Q: How does a binder grip a site where aromatic rings and leucines sit among charged and polar groups, spread over helices and loops? The target is a Panacea domain-containing protein from Bacillales, and the binder is a nanobody.

Target sequence: MTLNKNGRFNASEVAAYIVQKFNEKGMYLDHLKLQKILYFITLDWVREYGEYPYKQATEMWKLGPVVRSVYSEYRTNGYSQIVEQPTTLIVNNDGMRFGKHEVANFDLPESALVDKVISKYGEMNSFDLVDITHDHSPWKRKEEDIRSGVSNIEYTFDDYQEAINELKW

Starting nanobody: EVQLVESGGGQVETGGSLRLSCQASGSGFSGYIAAWFRQRPGKEREFVATIASDGGYATYGSSVKGRFTISRDNAKSTVYLQMNSLKPEDTAVYYCYAATLEEYSWGQGTQVTVSS

Computed backbone of the complex, before any changes:
Amino acid sequence: MTLNKNGRFNASEVAAYIVQKFNEKGMYLDHLKLQKILYFITLDWVREYGEYPYKQATEMWKLGPVVRSVYSEYRTNGYSQIVEQPTTLIVNNDGMRFGKHEVANFDLPESALVDKVISKYGEMNSFDLVDITHDHSPWKRKEEDIRSGVSNIEYTFDDYQEAINELKW
Amino acid sequence: EVQLVESGGGQVETGGSLRLSCQASGSGFSGYIAAWFRQRPGKEREFVATIASDGGYATYGSSVKGRFTISRDNAKSTVYLQMNSLKPEDTAVYYCYAATLEEYSWGQGTQVTVSS
Repeated sequence: MTLNKNGRFNASEVAAYIVQKFNEKGMYLDHLKLQKILYFITLDWVREYGEYPYKQATEMWKLGPVVRSVYSEYRTNGYSQIVEQPTTLIVNNDGMRFGKHEVANFDLPESALVDKVISKYGEMNSFDLVDITHDHSPWKRKEEDIRSGVSNIEYTFDDYQEAINELKW
Repeated sequence: EVQLVESGGGQVETGGSLRLSCQASGSGFSGYIAAWFRQRPGKEREFVATIASDGGYATYGSSVKGRFTISRDNAKSTVYLQMNSLKPEDTAVYYCYAATLEEYSWGQGTQVTVSS
């Protein structure tokens, strides 16, 4: 796993924001959808700002893009509805504690961008979202390797630019 | 990993009903999202229904909503699709599907034919 950039957030903070927004809107969220929403946020963020929204890399898995640290944190939920962010081990400069990550504190233009992504994809079923990510050229180009078990395949900045050009408006 | 076997397909008249079953074997089925997909002749596979791993939430494709019901019994490692008010357009091979972020499995499919 590679930490590519000094993105302003941790992916877990963005995931917490997504959980909060799904609750506010009364929409169904599972772990599969959570990971896809993170990916679509990254695409729009890179398009708008030319940089990553969070520090963690996104990997190419059999069911599409995954942020591994978020995967580890949300494993305890299985694939039932996510109704709250998990309590997890948080490591920072002051040590380790069990708790919940802070919710990402977006400024107004940032929250508008993220909320638009959530509105666009949030009511789609999780497998339709997976299919969209599979149809993006970066994942499709790696499909044989992914299905044969090659691990640690990460999206690059160029991969995101390619996928952005494939988004449907 | 799980293996999936569908049953319950067959011929039925328009307006009729049919119940598909999908038996899972292997470990951990209760940890998977389950779904049904279908493939009409000459068409791409399309989503029919999905159900959360605990059975607590289901969603449906627009063409089947209100007519089809997905359910699961984790104690029996089984997923069901109750198909009511069947139309000739529902004629397809129906596939059971189970997935996590890490792994997925497809059944071999069962043919449903709706005659006019």

A: It has to cover the oily surfaces while leaving polar groups with partners or access to water. All structures and outcomes here are computed predictions, untested by experiment. Numbering runs sequentially along each chain, without an antibody scheme, and each trial is compared with the running best, initially the starting nanobody.

Q: Binder Tyr104, in CDR3, rests against target Leu63 and Arg147 and hydrogen-bonds to the arginine. What is the expected affinity change for Tyr104Ile?

A: A large decrease. Isoleucine touches target Lys62 and Leu63 but loses Arg147, probably because it lacks tyrosine's reach and hydroxyl.

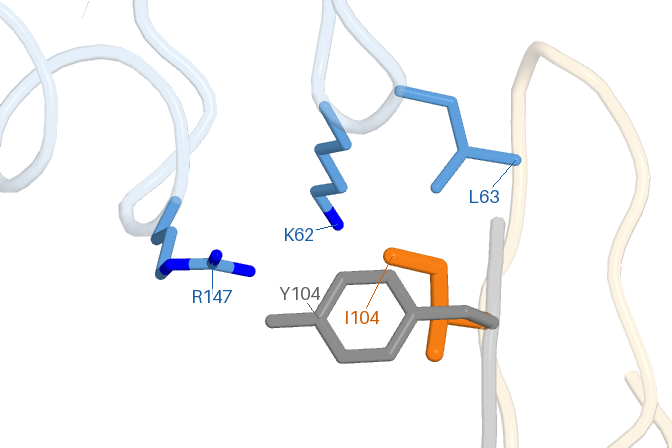
Tyr104Ile, with the old side chain in gray, the new one in orange, and target Lys62, Leu63 and Arg147 in blue. Here and below, any dashes link polar atoms that lie close in one sampled model; the text counts only contacts that most of the models share.

Q: In CDR3, Leu101 nestles among target His31, Leu32, Gln35, Trp61, Val66, Tyr71 and Tyr79, with a backbone hydrogen bond to Tyr79. Is Leu101Phe favourable or unfavourable for binding?

A: Strongly unfavourable, as modelled. No reliable pose emerges, so it is only a guess that the ring is too bulky for this pocket.

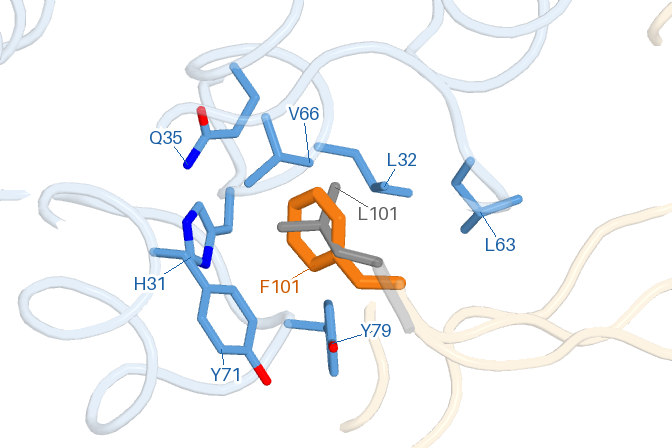
Leu101Phe among target residues including Leu32, Val66, Tyr71 and Tyr79.

Q: Asp54 in CDR2 touches and hydrogen-bonds to target Ser80, while binder Tyr104 meets target Leu63 and Arg147. Does binding get worse or better with Asp54Leu plus Tyr104Ser?

A: Much worse, most likely. The pose is too uncertain to describe. Both mutations replace hydrogen-bonding side chains, and their effects cannot be separated.

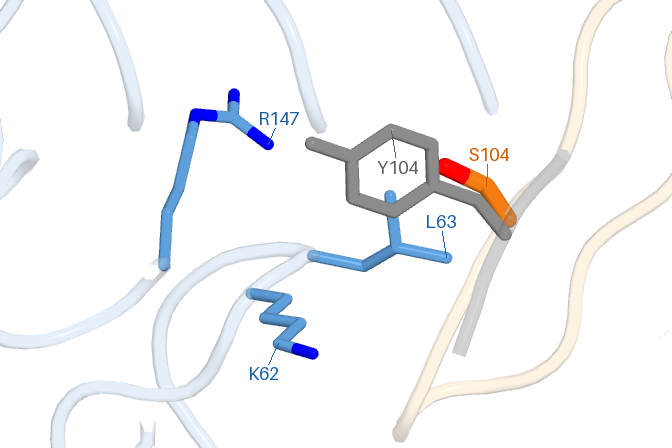
Tyr104Ser beside target Lys62, Leu63 and Arg147.

Q: With binder Asp54 bonded to target Ser80 and binder Leu101 in its pocket, what happens to affinity when Asp54Ser and Leu101Ile are introduced?

A: Predicted affinity falls sharply. Serine hardly reaches Ser80, and isoleucine loses target His31, Trp61 and Tyr79. The backbone bond between binder Ser53 and target Tyr79 also goes. Isoleucine's earlier branching may suit the pocket poorly, though either mutation could be responsible.

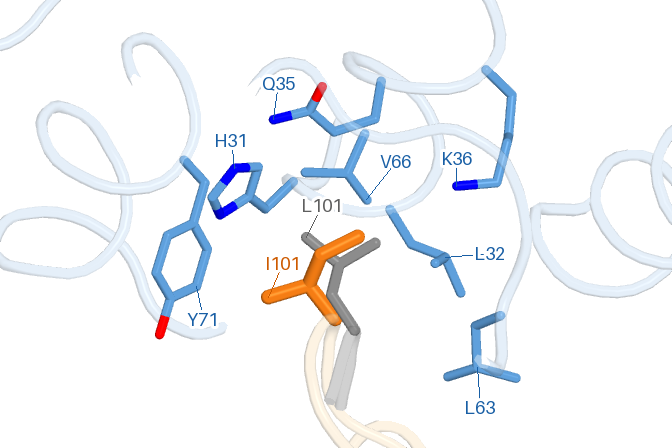
Leu101Ile among target residues including His31, Leu32, Gln35 and Tyr71.

Q: Gly31 in CDR1 grazes target Tyr79. Ser53 in CDR2 lies against that tyrosine and hydrogen-bonds to its backbone and to target Ser80. What affinity change is expected from Gly31Glu with Ser53Ala?

A: An increase, and both enter the running best. Glu31 still only grazes Tyr79, while Ala53 keeps the packing and backbone bond to it but gives up the hydroxyl's bonds. Binder Asp54 gains a backbone bond to Ser80, and binder Ile33 meets target Asp30. Neither mutation can be credited alone.

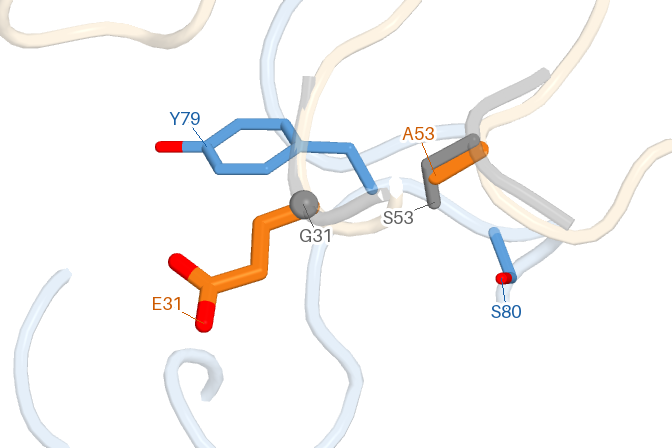
Ser53Ala and Gly31Glu beside target Tyr79 and Ser80.

Q: Thr50 in CDR2 leans on target Phe127. State whether Thr50Glu is favourable or unfavourable.

A: Favourable in the prediction, so it is carried forward. Glutamate keeps the Phe127 contact and hydrogen-bonds to the backbone of target Ser126, while binder Ala99 picks up target Leu63. The new bond plausibly outweighs the cost of placing a negative charge near target Asp30.

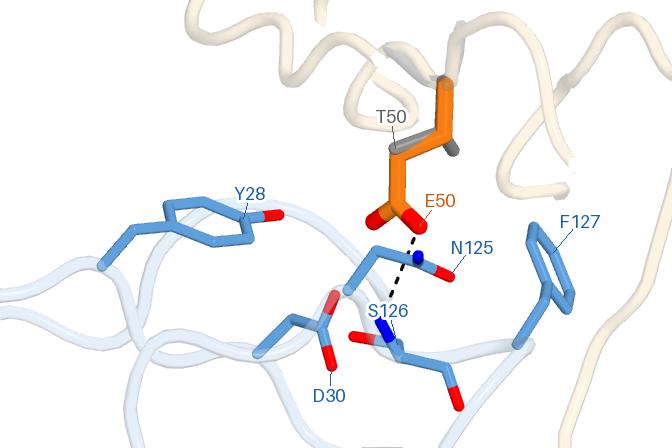
Thr50Glu with target residues including Asp30, Ser126 and Phe127.

Q: Glu103 in CDR3 only brushes target Leu63. Can you tell me whether binding gets worse or better with Glu103Gly?

A: Far worse, the predictions say. Glycine skims target Lys62 and Leu63, so the contacts do not explain the drop. Its flexibility might loosen the loop that carries binder Leu101 and Tyr104.

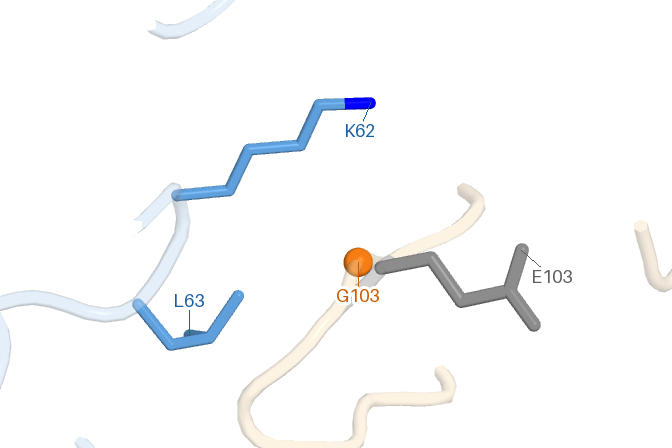
Glu103Gly beside target Lys62 and Leu63.

Q: Binder Glu50 bonds to target Ser126, and Ala52 in CDR2 lightly touches target Tyr28, Tyr79 and Ser80. What happens to affinity with Glu50Thr and Ala52Ser?

A: Computed affinity falls. Threonine retains target Phe127 but loses the Ser126 bond, while serine's contacts stay as faint as alanine's. This fits a useful role for Glu50, although Ala52Ser may contribute to the loss.

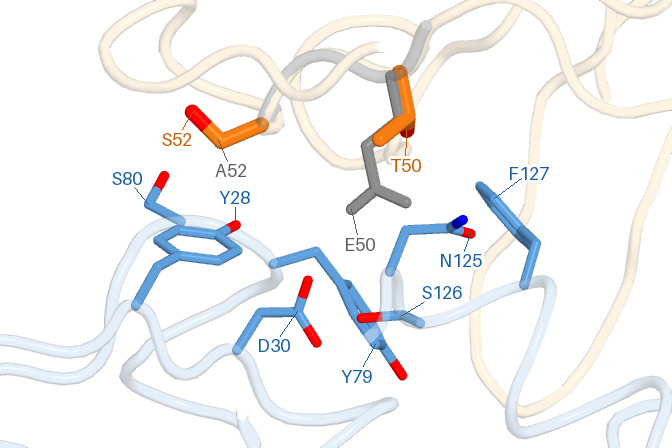
Glu50Thr and Ala52Ser with target residues including Tyr28, Tyr79, Ser126 and Phe127.

Q: Binder Asp54 now bonds to target Ser80 through both backbone and side chain. What is the expected affinity change for Asp54Gln?

A: A large decrease. Glutamine still touches Ser80 but makes neither bond, and a new contact between binder Ala52 and target Tyr28 does not compensate. The shorter, charged aspartate seems to fit this spot better.

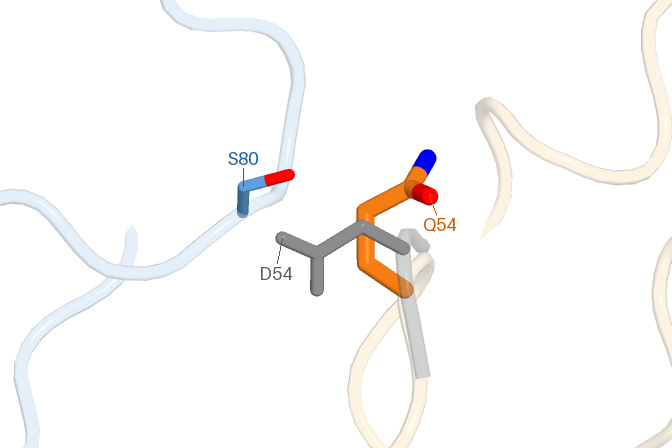
Asp54Gln beside target Ser80.

Q: Take the same Asp54, bonded to target Ser80, and binder Tyr104, bonded to target Arg147. State whether Asp54Pro with Tyr104Phe is favourable or unfavourable.

A: Very unfavourable, by prediction. Proline, which has no backbone NH, touches Ser80 without bonding, and binder Ala53 loses its backbone bond to target Tyr79. Phenylalanine meets target Lys62 and Leu63 but leaves Arg147. That hints at a role for the tyrosine hydroxyl without isolating it.

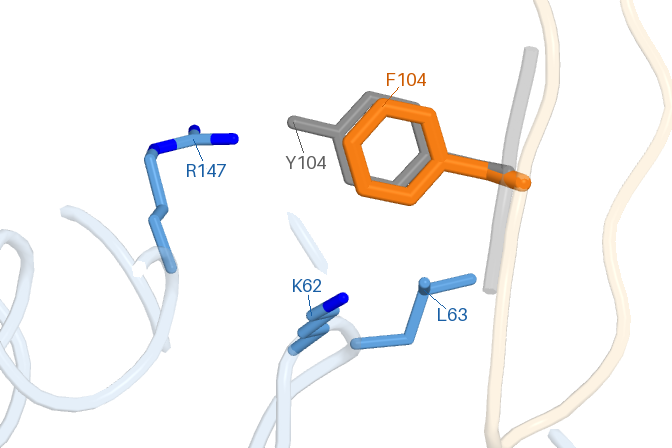
Tyr104Phe beside target Lys62, Leu63 and Arg147.

Q: Binder Glu103 still has only its glancing contact with target Leu63. Does binding get worse or better with Glu103Asp?

A: Most likely neither. Aspartate forms a salt bridge with target Lys62, which binder Tyr104 now touches too. The attraction may merely repay the cost of taking water from the charges. The running best keeps glutamate.

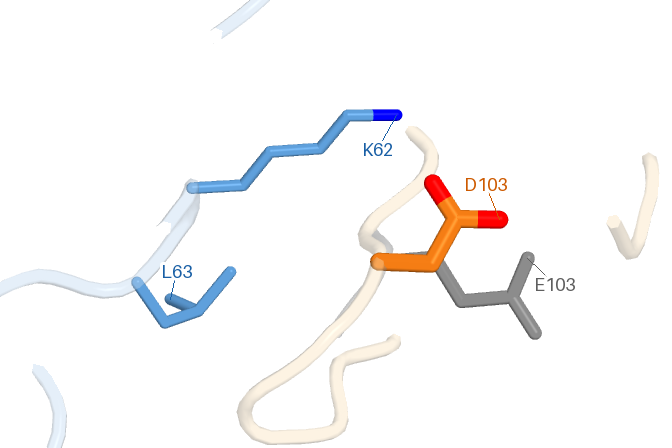
Glu103Asp beside target Lys62 and Leu63.

Q: Tyr97, at the start of CDR3, sits against target Phe127. What happens to affinity when Tyr97Trp is introduced?

A: Predicted affinity rises, making this the running best. Tryptophan covers target Ser126 as well as Phe127, and binder Glu50 gains packing and a further hydrogen bond with Ser126. Binder Ile33 and Ala35 lose touch with Phe127, so the larger ring seems to reseat this patch to net advantage.

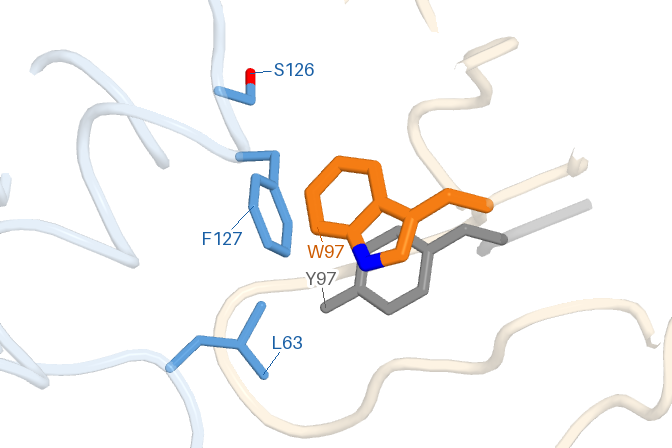
Tyr97Trp with target Leu63, Ser126 and Phe127.

Q: Tyr57 in CDR2 lies against target Tyr28. What affinity change is expected for Tyr57Glu?

A: A decrease. Glutamate touches Tyr28 and also target Gln81, but binder Asp54 loses its backbone bond to target Ser80. An aromatic ring is probably a better neighbour for Tyr28 than a carboxylate.

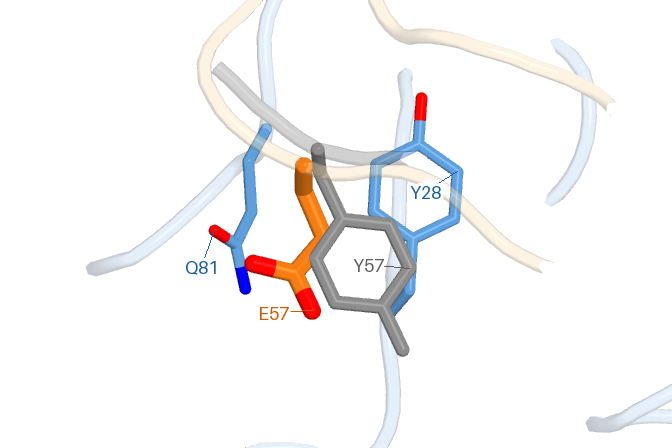
Tyr57Glu beside target Tyr28 and Gln81.

Q: In the running best, binder Glu50 bonds to target Ser126, and binder Glu103 now forms a salt bridge with target Lys62. Is Glu50Ala with Glu103Gln favourable or unfavourable?

A: Strongly unfavourable, as computed. Alanine has no lasting target contact, glutamine only brushes target Leu63, and binder Trp97 loses Ser126. Each mutation removes a polar link, so either or both may account for the drop.

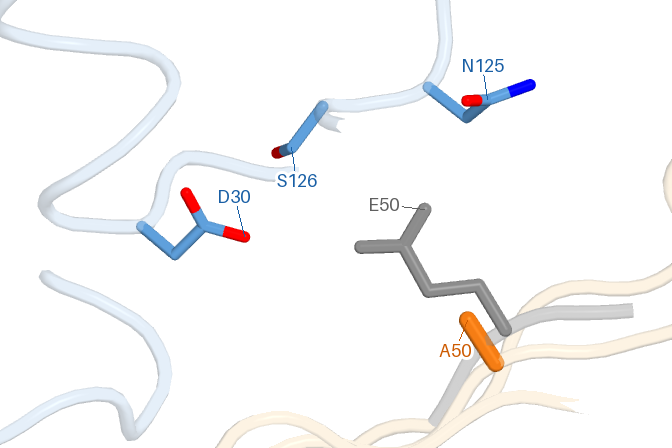
Glu50Ala with target Asp30, Asn125 and Ser126.

Q: Thr100 in CDR3 rests on target Tyr79. Can you tell me whether binding gets worse or better with Thr100Asn?

A: Neither, in the prediction, so threonine stays. Asparagine rests on the same ring, suggesting that either small polar side chain can serve.

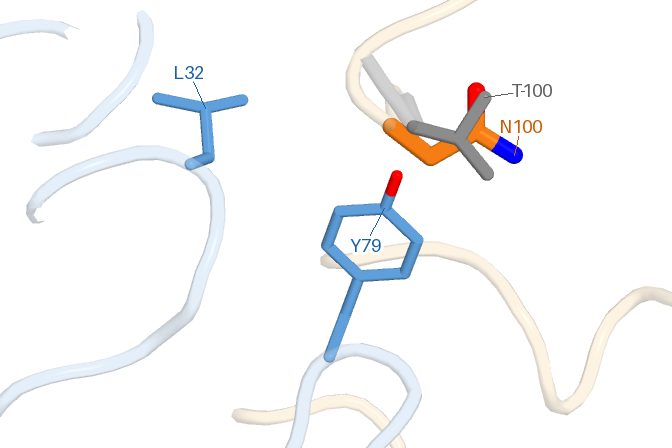
Thr100Asn beside target Leu32 and Tyr79.

Q: Binder Ala53 touches target Tyr79, and their backbones hydrogen-bond. What happens to affinity with the reversal Ala53Ser?

A: Modelled affinity holds about steady, and alanine stays. Serine adds a bond to the Tyr79 backbone while binder Asp54 loses its bonds to target Ser80, perhaps an even trade. This cautions against crediting Ala53 alone for the earlier gain, or explaining Asp54 by its hydrogen bonds alone.

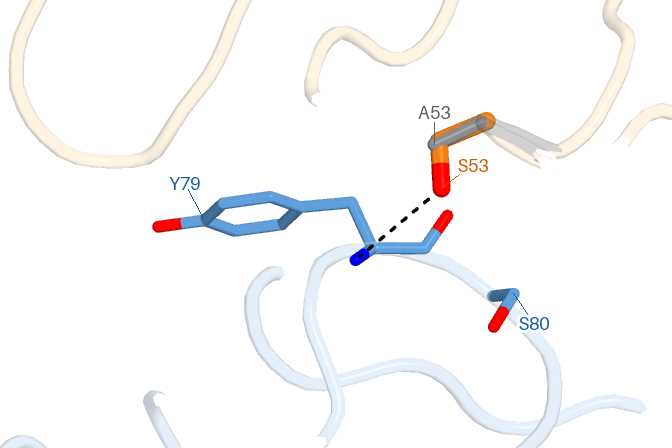
Ala53Ser beside target Tyr79 and Ser80.

Q: Ala99 in CDR3 now only grazes target Leu63, and binder Glu103 pairs with target Lys62. What is the expected affinity change for Ala99Lys with Glu103Trp?

A: A large decrease, with no dependable pose to interpret. Added bulk and a more positive loop near target Lys62 and Arg147 are both possible causes.

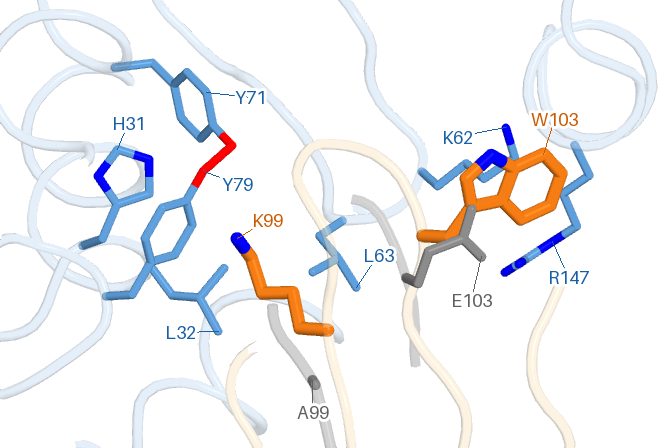
Ala99Lys and Glu103Trp with target residues including Lys62, Leu63, Tyr79 and Arg147.

Q: Ile33 in CDR1 touches target Leu32 and Tyr79. Binder Leu101 contacts both, along with target His31, Gln35 and Tyr71. State whether Ile33Gln with Leu101Gln is favourable or unfavourable.

A: Predicted to be very unfavourable. Gln33 hydrogen-bonds to target Asp30 and Ser126, and Gln101 to target Lys36, but both lose Tyr79. Binder Ala53 and Asp54 also lose their backbone bonds to the target. The new polar bonds apparently cannot replace the hydrophobic fit, though the two mutations are not separated.

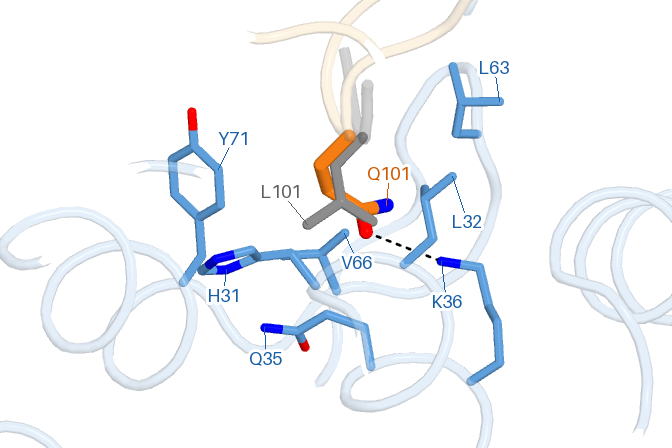
Leu101Gln among target residues including Leu32, Gln35, Lys36 and Tyr71.

Q: Which design is best overall?

A: The one carrying Gly31Glu, Thr50Glu, Ser53Ala and Tyr97Trp. It is predicted to bind far better than the starting nanobody, and its interface is modelled with confidence.

Its sequence: EVQLVESGGGQVETGGSLRLSCQASGSGFSEYIAAWFRQRPGKEREFVAEIAADGGYATYGSSVKGRFTISRDNAKSTVYLQMNSLKPEDTAVYYCWAATLEEYSWGQGTQVTVSS

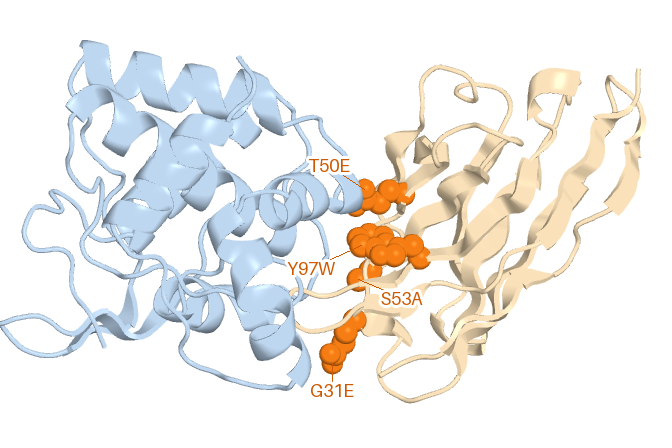
The final complex, with the target in pale blue, the binder in pale orange and the side chains that differ from the start as orange spheres.

Q: What does this target want from a binder?

A: The predictions favour a large aromatic at binder position 97 over target Ser126 and Phe127, with glutamate at 50 reaching Ser126. Each brings a gain as a single mutation. They also favour keeping binder Tyr104 against target Arg147, Asp54 against target Ser80, and Tyr57 against target Tyr28.

Leucine is preferred at binder position 101, in the pocket by target Leu32 and Tyr71, though only phenylalanine is tried there alone. Binder Ile33 and a small residue at 53 help enclose target Tyr79. There is some latitude in the binder: alanine or serine at 53, threonine or asparagine at 100, and either acid at 103.

The predictions disfavour a bulky ring at 101, glycine at 103, glutamine at 54, and giving up the tyrosines at 57 and 104. Less certainly, since the evidence comes from paired mutations, they disfavour enlarging 99 and 103 or making 33 and 101 polar, even when those polar side chains find new hydrogen bonds.